Sequence changes in a nanobody directed at a dinitrogenase iron-molybdenum cofactor biosynthesis domain-containing protein

A helical leucine of the target, ringed by five side chains of the starting nanobody, marks a site where hydrophobic residues lie among acidic ones. The target is a dinitrogenase iron-molybdenum cofactor biosynthesis domain-containing protein from a Desulfurococcaceae archaeon, possibly a single domain of it. All structures and binding effects here are estimates from computer prediction, and none has been measured.

Target sequence: MGSVIMTCKGEFIVSYDEADELVVYDMDVKKIVYRLRKPQNPLLLEDVLEGLDPWVIVSEYISPEVSEVLRDMGVKIELTKKREVREFVAEVFA

Starting nanobody: DVQLVESGGGLVQPGGSLRLSCAASGDTSGIKVLGWYRQAPGKQRELVATISKRGRALYADSVKGRFTISRDNAKNTVYLQMNSLRPEDTAVYYCNAQRSPSRSSIESYWGQGTLVTVSS

Here is the predicted structure of the unmutated complex.
Amino acid sequence: MGSVIMTCKGEFIVSYDEADELVVYDMDVKKIVYRLRKPQNPLLLEDVLEGLDPWVIVSEYISPEVSEVLRDMGVKIELTKKREVREFVAEVFA
Amino acid sequence: DVQLVESGGGLVQPGGSLRLSCAASGDTSGIKVLGWYRQAPGKQRELVATISKRGRALYADSVKGRFTISRDNAKNTVYLQMNSLRPEDTAVYYCNAQRSPSRSSIESYWGQGTLVTVSS
Repeated sequence: MGSVIMTCKGEFIVSYDEADELVVYDMDVKKIVYRLRKPQNPLLLEDVLEGLDPWVIVSEYISPEVSEVLRDMGVKIELTKKREVREFVAEVFA
Repeated sequence: DVQLVESGGGLVQPGGSLRLSCAASGDTSGIKVLGWYRQAPGKQRELVATISKRGRALYADSVKGRFTISRDNAKNTVYLQMNSLRPEDTAVYYCNAQRSPSRSSIESYWGQGTLVTVSS
């Protein structure tokens, strides 16, 4: 099925630019399955997320340029305030 | 191992144009992105433009509308068309290639640079 990508630093969902990790939640398995290093060049997102079927990315903020890259990949963008990954997952995917 | 060779730098008047080229050779099979960075004296190297294998380009704000990056995937060559050049574009321009053999393995390669001088 699809996966949900969260842009994270430590235990928090933060803005894309602040984040150093991409946390991958698998909608079929219903848990976090990967914590991936965020590529410095956003054009590498397609390669980093290959095979994971990313359909939405959750972030505090994503710049227009990165948003276009994600849109070209067919990835939807959902914005949230800075918050703990565990809290978000428990609230949204319960 | 990837080797990158830049060409096309030179001296040009403000408002002029230059076209940079960079040919990649060696183990080019994993190259995903190609790009141009620049470094002016006393400054840090900064991204100018980058382009994916599919042709999606990103530009630094300072060059948008004036510079165009393109690539020829068959030749593993990247180009930078620089129009409406300004004195602040003066820098050594470096070609960069990034290979991604796997999701967790990103390798970066650099050329030796080509000088662009924009002066009256």

That leucine is Leu43, and the nanobody meets it with Val33, Thr50, Ser52, Arg56 and Leu58. Numbering is sequential along each chain and follows no antibody scheme. Each variant is built on and compared with the working design, the best so far.

The first variant is R54N+L58W, both in CDR2. Arg54 forms a salt bridge with target Glu46, and Leu58 rests on target Pro42, Leu43 and Glu65. Predicted affinity decreases sharply, and no reliable complex emerges. Loss of the charge pair, crowding by the large indole ring, or both could be responsible.

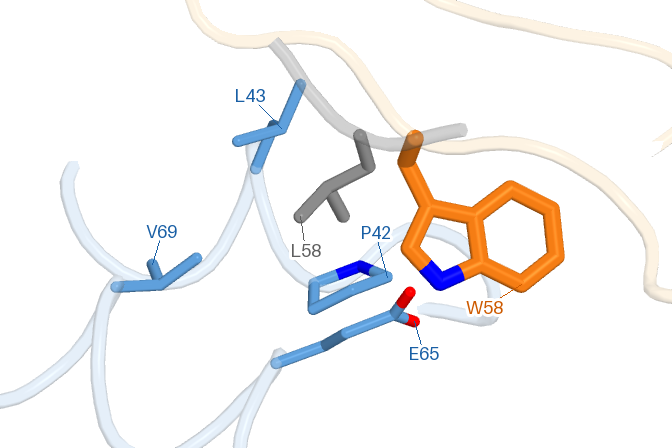
L58W beside target Pro42, Leu43, Glu65 and Val69, with the old side chain gray, the new one orange and target residues blue. Dashes in these pictures mark polar contacts in a single prediction; only those that persist from model to model count as bonds in the text.

I51Y replaces a CDR2 residue that only grazes target Leu43. Predicted affinity is essentially unchanged, and the change is not kept. Tyrosine also just brushes Leu43, so its added bulk apparently finds little to cover.

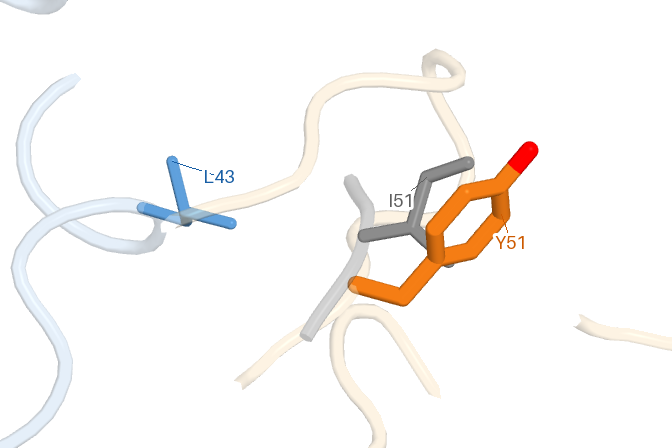
I51Y with target Leu43.

R103I alters a CDR3 arginine that lies against target Leu36, Val48 and Leu52 and hydrogen-bonds to the backbone of target Val48 and Glu50. The variant is predicted to bind far worse, with no dependable placement on the target. Isoleucine is hydrophobic, but it lacks the reach and the hydrogen-bond donors of arginine, which probably matter here.

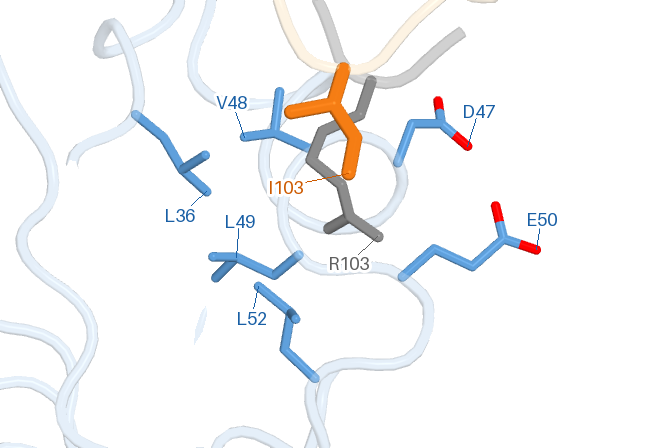
R103I with target Leu36, Val48, Glu50 and Leu52.

R103G removes the same side chain from its contacts with target Leu36, Val48, Glu50 and Leu52. Predicted affinity decreases. Glycine makes only glancing contact with target Asp47 and Val48, consistent with the loss of both packing and hydrogen bonds. The contacts do not explain why the penalty is milder than with isoleucine.

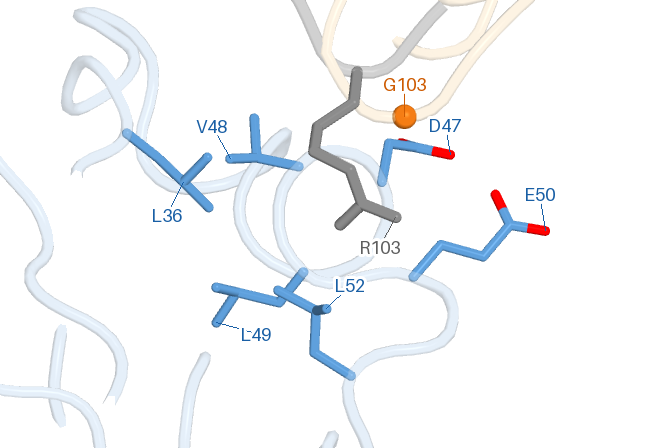
R103G with target Leu36, Asp47, Val48, Glu50 and Leu52.

T50I+S52V+R54N+R103I replaces both of these arginines along with two small CDR2 residues. Thr50 and Ser52 touch target Leu43, and Thr50 hydrogen-bonds to target Asn41. This combination is predicted to bind much worse and yields no trustworthy complex. R103I does as much alone, so little can be inferred about the other changes.

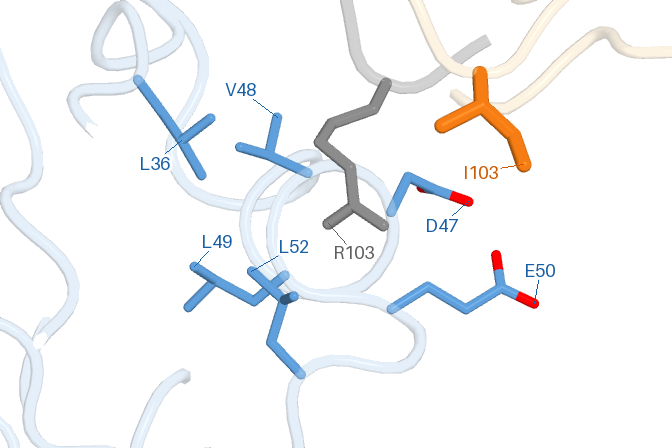
R103I with target Leu36, Val48, Glu50 and Leu52, the variant superposed on the working design's pose.

R103F+I106L puts an aromatic ring in place of the arginine at target Val48 and Glu50, and swaps the CDR3 isoleucine on target Leu44 for its isomer. A large decrease in predicted affinity follows, again without a credible binding mode. Phenylalanine cannot supply the hydrogen bonds to the target backbone, a likely cause, although I106L is not tested separately.

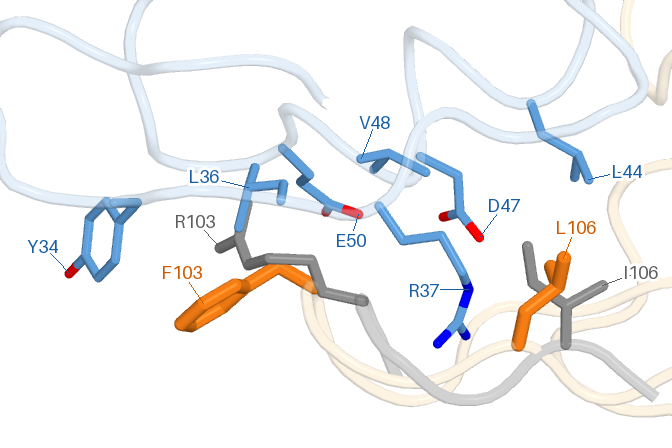
R103F and I106L with target Leu36, Leu44, Val48 and Glu50.

The next variant is R56L+Q98Y. In CDR2, Arg56 lies on target Leu43, Glu68 and Val69 and pairs with target Asp72, while Gln98 in CDR3 scarcely reaches target Asn41 and Leu44. It is predicted to bind better and becomes the working design. Leu56 touches all four of the arginine's partners, and Tyr98 now sits against Asn41 and Leu44. Nanobody Arg54 takes over the salt bridge to Asp72, and Leu58 gains contact with Val69. Fuller coverage of the hydrophobic surface, with the charge pair replaced, may explain the gain, but neither change can be credited alone.

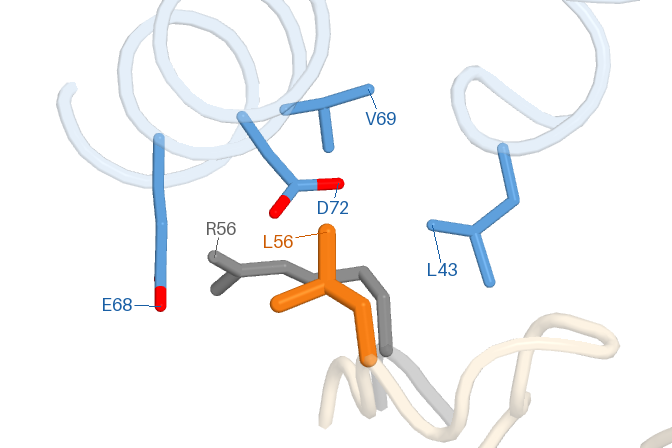
R56L with target Leu43, Glu68, Val69 and Asp72.

Y98K exchanges the new ring on target Asn41 and Leu44 for a flexible, charged chain. Predicted affinity decreases steeply, and the nanobody cannot be placed with confidence. The position seems to favor a broad, uncharged side chain over the leucine, even though the site as a whole is acidic.

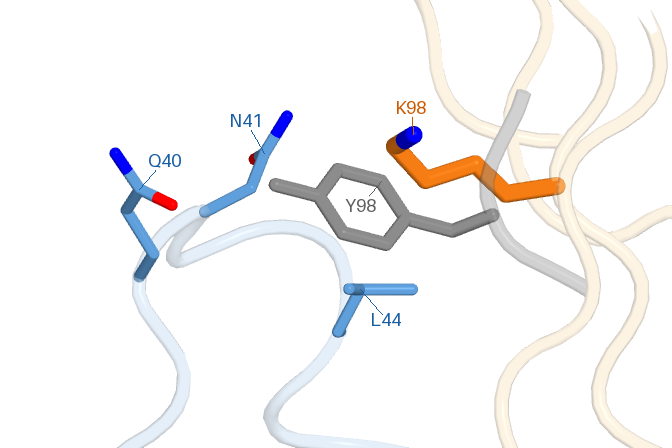
Y98K with target Gln40, Asn41 and Leu44.

K32D+R54K+R103K+I106D involves all three loops. Lys32 in CDR1 pairs with target Asp47, Arg54 with target Glu46 and Asp72, Arg103 holds the target backbone at Val48 and Glu50, and Ile106 covers target Leu44. The variant is predicted to bind far worse. The nanobody shifts position, with Asp32 and Lys54 making no stable contact and Lys103 only skimming Val48 and Glu50. Asp106 finds a salt bridge with target Arg37, but this and other new contacts apparently cannot offset the losses. Repulsion between Asp32 and target Asp47 may contribute.

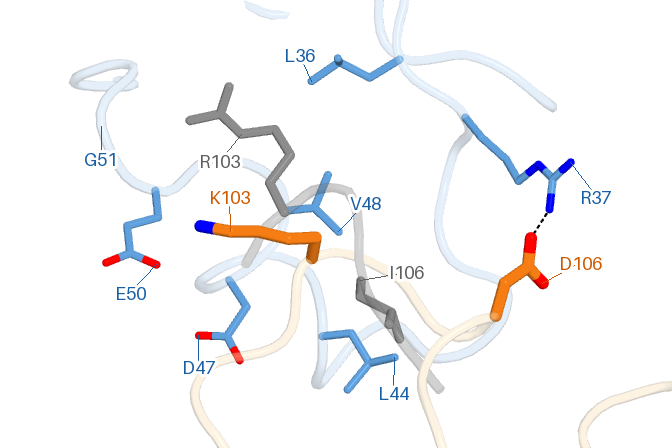
R103K and I106D with target Arg37, Leu44, Val48 and Glu50.

R103P places a rigid ring where arginine spans target Leu36, Val48, Glu50 and Leu52. Here predicted affinity decreases greatly. Proline touches only Glu50, donates no hydrogen bond and may also distort CDR3.

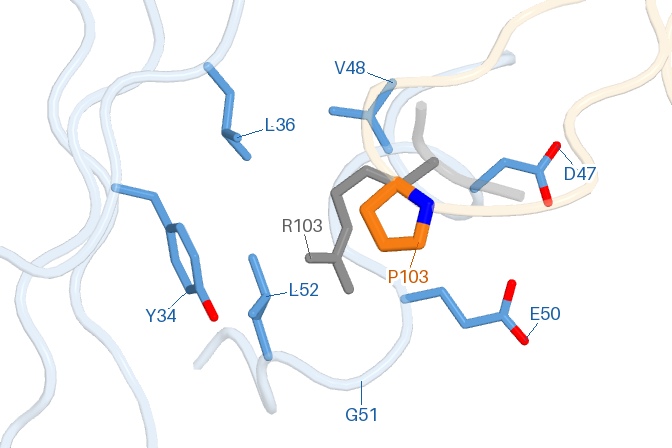
R103P with target Leu36, Val48, Glu50 and Leu52.

K53R+Y59F+S104N+S108Q changes two residues in CDR2 and two in CDR3, none in steady contact with the target. Predicted affinity increases, and all four changes are carried forward. Only Gln108 reaches the target, forming a hydrogen bond to its Gln40, while nanobody Ser100 loosens from target Asp47. The longer amide side chain is a plausible source of the gain, though indirect effects of the other three cannot be excluded.

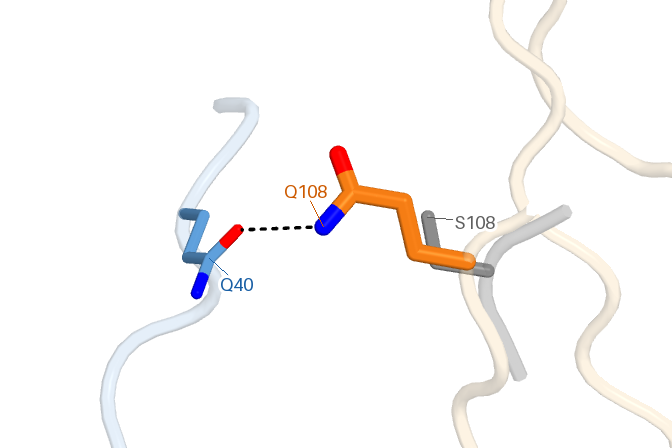
S108Q with target Gln40.

In F59Y+Y98E+R99K+Q108D, Phe59 and Arg99 have no stable target partners. Tyr98 and Gln108 both hydrogen-bond to target Gln40 in the working design, and Tyr98 also covers target Asn41 and Leu44. The variant is predicted to bind worse. Glu98 still touches Leu44 and hydrogen-bonds to Asn41, but Asp108 makes no lasting contact, nor do Tyr59 and Lys99. Losing the ring and both bonds to Gln40, while adding negative charge near an acidic site, probably accounts for the result.

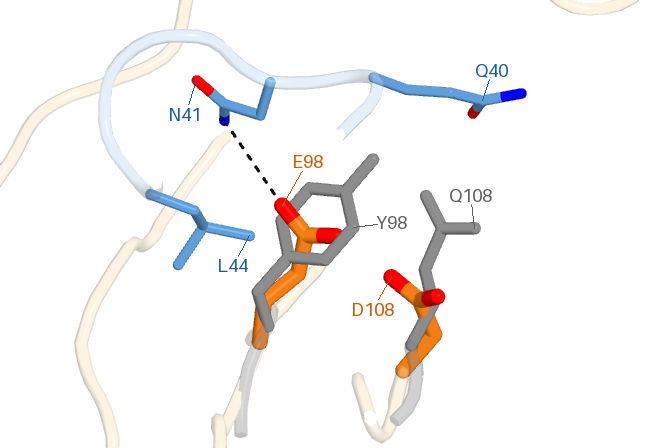
Y98E and Q108D with target Gln40, Asn41 and Leu44.

L58Y enlarges the CDR2 leucine seated on target Pro42, Leu43, Glu65 and Val69. The outcome is a large decrease in predicted affinity. Tyrosine keeps the first three contacts but loses Val69. Although a few contacts form elsewhere, nanobody Ser52, Tyr98 and Arg103 lose their links to target Leu43, Gln40 and Leu36, respectively. The ring appears to fit poorly and unsettle the wider interface, which may also apply to the earlier tryptophan.

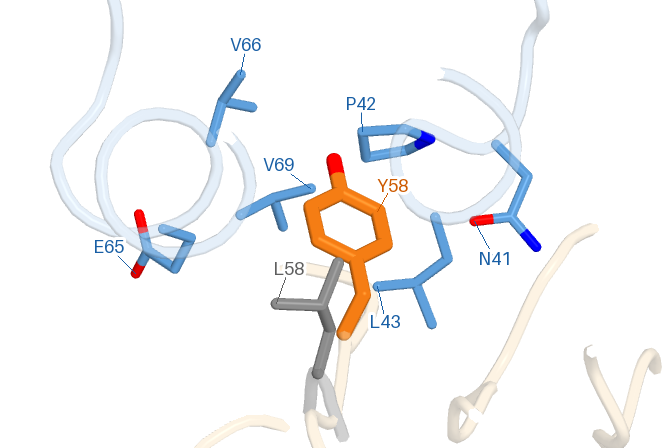
L58Y with target Pro42, Leu43, Glu65 and Val69.

T50L+S52I+R54N+R103A enlarges the two small residues on target Leu43, one of which also bonds to target Asn41. It also replaces the arginines at target Glu46 and Asp72 and at target Val48 and Glu50. It is predicted to bind much worse, and no convincing complex is found. Polar interactions are removed at three positions, and the loss of Arg103 alone could explain much of the effect.

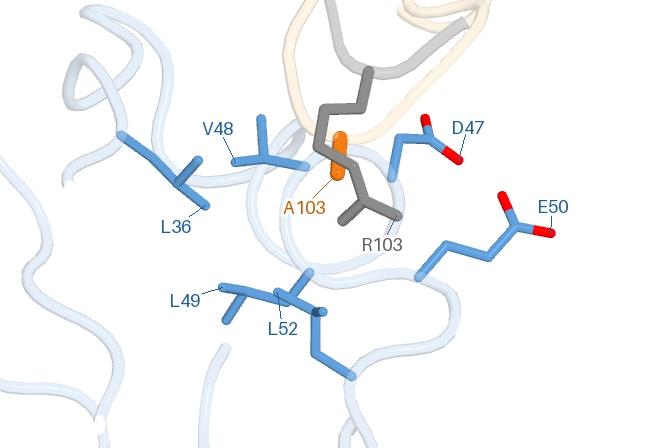
R103A with target Leu36, Val48, Glu50 and Leu52.

I51T+S52T+L58D+R103P changes three CDR2 residues that touch target Leu43 to varying degrees, together with the arginine bonded to the target backbone. Predicted affinity decreases drastically, leaving the binding mode undefined. R103P is already very costly alone, and Asp58 would probably add to the cost by placing a negative charge between hydrophobic residues and target Glu65.

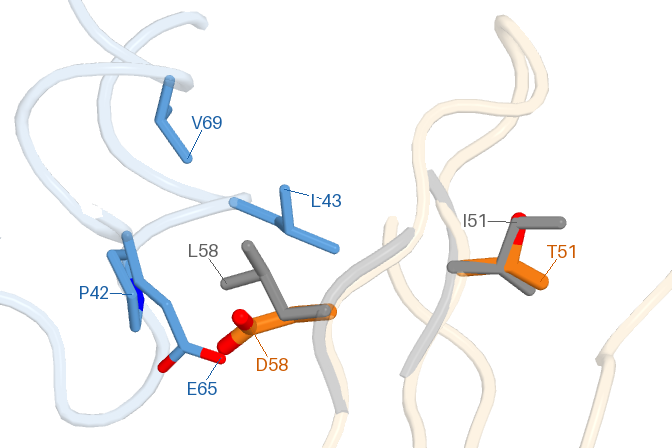
L58D and I51T with target Pro42, Leu43, Glu65 and Val69, the variant superposed on the working design's pose.

S100M lengthens a CDR3 residue that makes only slight contact with target Asp47. The variant is predicted to bind better, and the change is kept. Methionine lies against target Asp47 and Val48, probably covering surface that serine cannot reach. Nanobody Arg53 now pairs with Asp47, and Lys32 and Ile106 gain contacts with target Leu44 and Pro39, respectively. At the other edge, Leu58 leaves target Pro42, and target Glu65 loses both a salt bridge with framework Lys64 and a like-charged neighbor, nanobody Asp61.

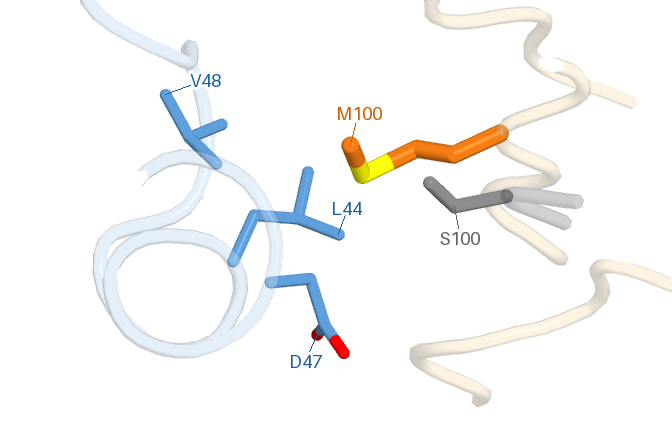
S100M with target Leu44, Asp47 and Val48.

The best design overall carries K53R+R56L+Y59F+Q98Y+S100M+S104N+S108Q. It is predicted to bind far better than the starting nanobody, and its interface is modelled with confidence.

Final nanobody: DVQLVESGGGLVQPGGSLRLSCAASGDTSGIKVLGWYRQAPGKQRELVATISRRGLALFADSVKGRFTISRDNAKNTVYLQMNSLRPEDTAVYYCNAYRMPSRNSIEQYWGQGTLVTVSS

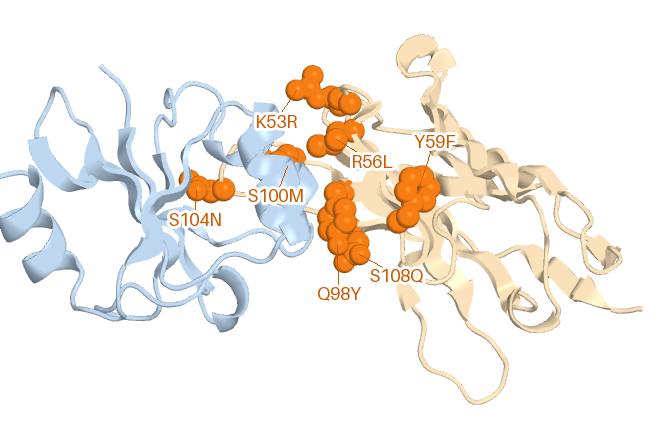
The final complex, with the target pale blue, the nanobody pale orange and side chains that differ from the start as orange spheres.

The predictions favor a binder that covers the target's helical Leu43, Leu44, Val48 and Val69 and meets the surrounding acids with positive charge. The clearest requirement is arginine at nanobody position 103, combining hydrophobic packing with hydrogen bonds to the target backbone. Leucine is favored at 58 and methionine at 100. Leucine at 56, tyrosine at 98 and glutamine at 108 also belong to improved designs, though each arrives alongside other changes. Arginines at 53 and 54 pair with target Asp47, Glu46 and Asp72, while Lys32, Val33, Thr50, Ser52 and Ile106 complete the cover over the two central leucines. The predictions argue against replacing Arg103, placing a bulky aromatic ring at 58 or putting a charge at 98, and, less directly, against adding acidic residues to the binding face.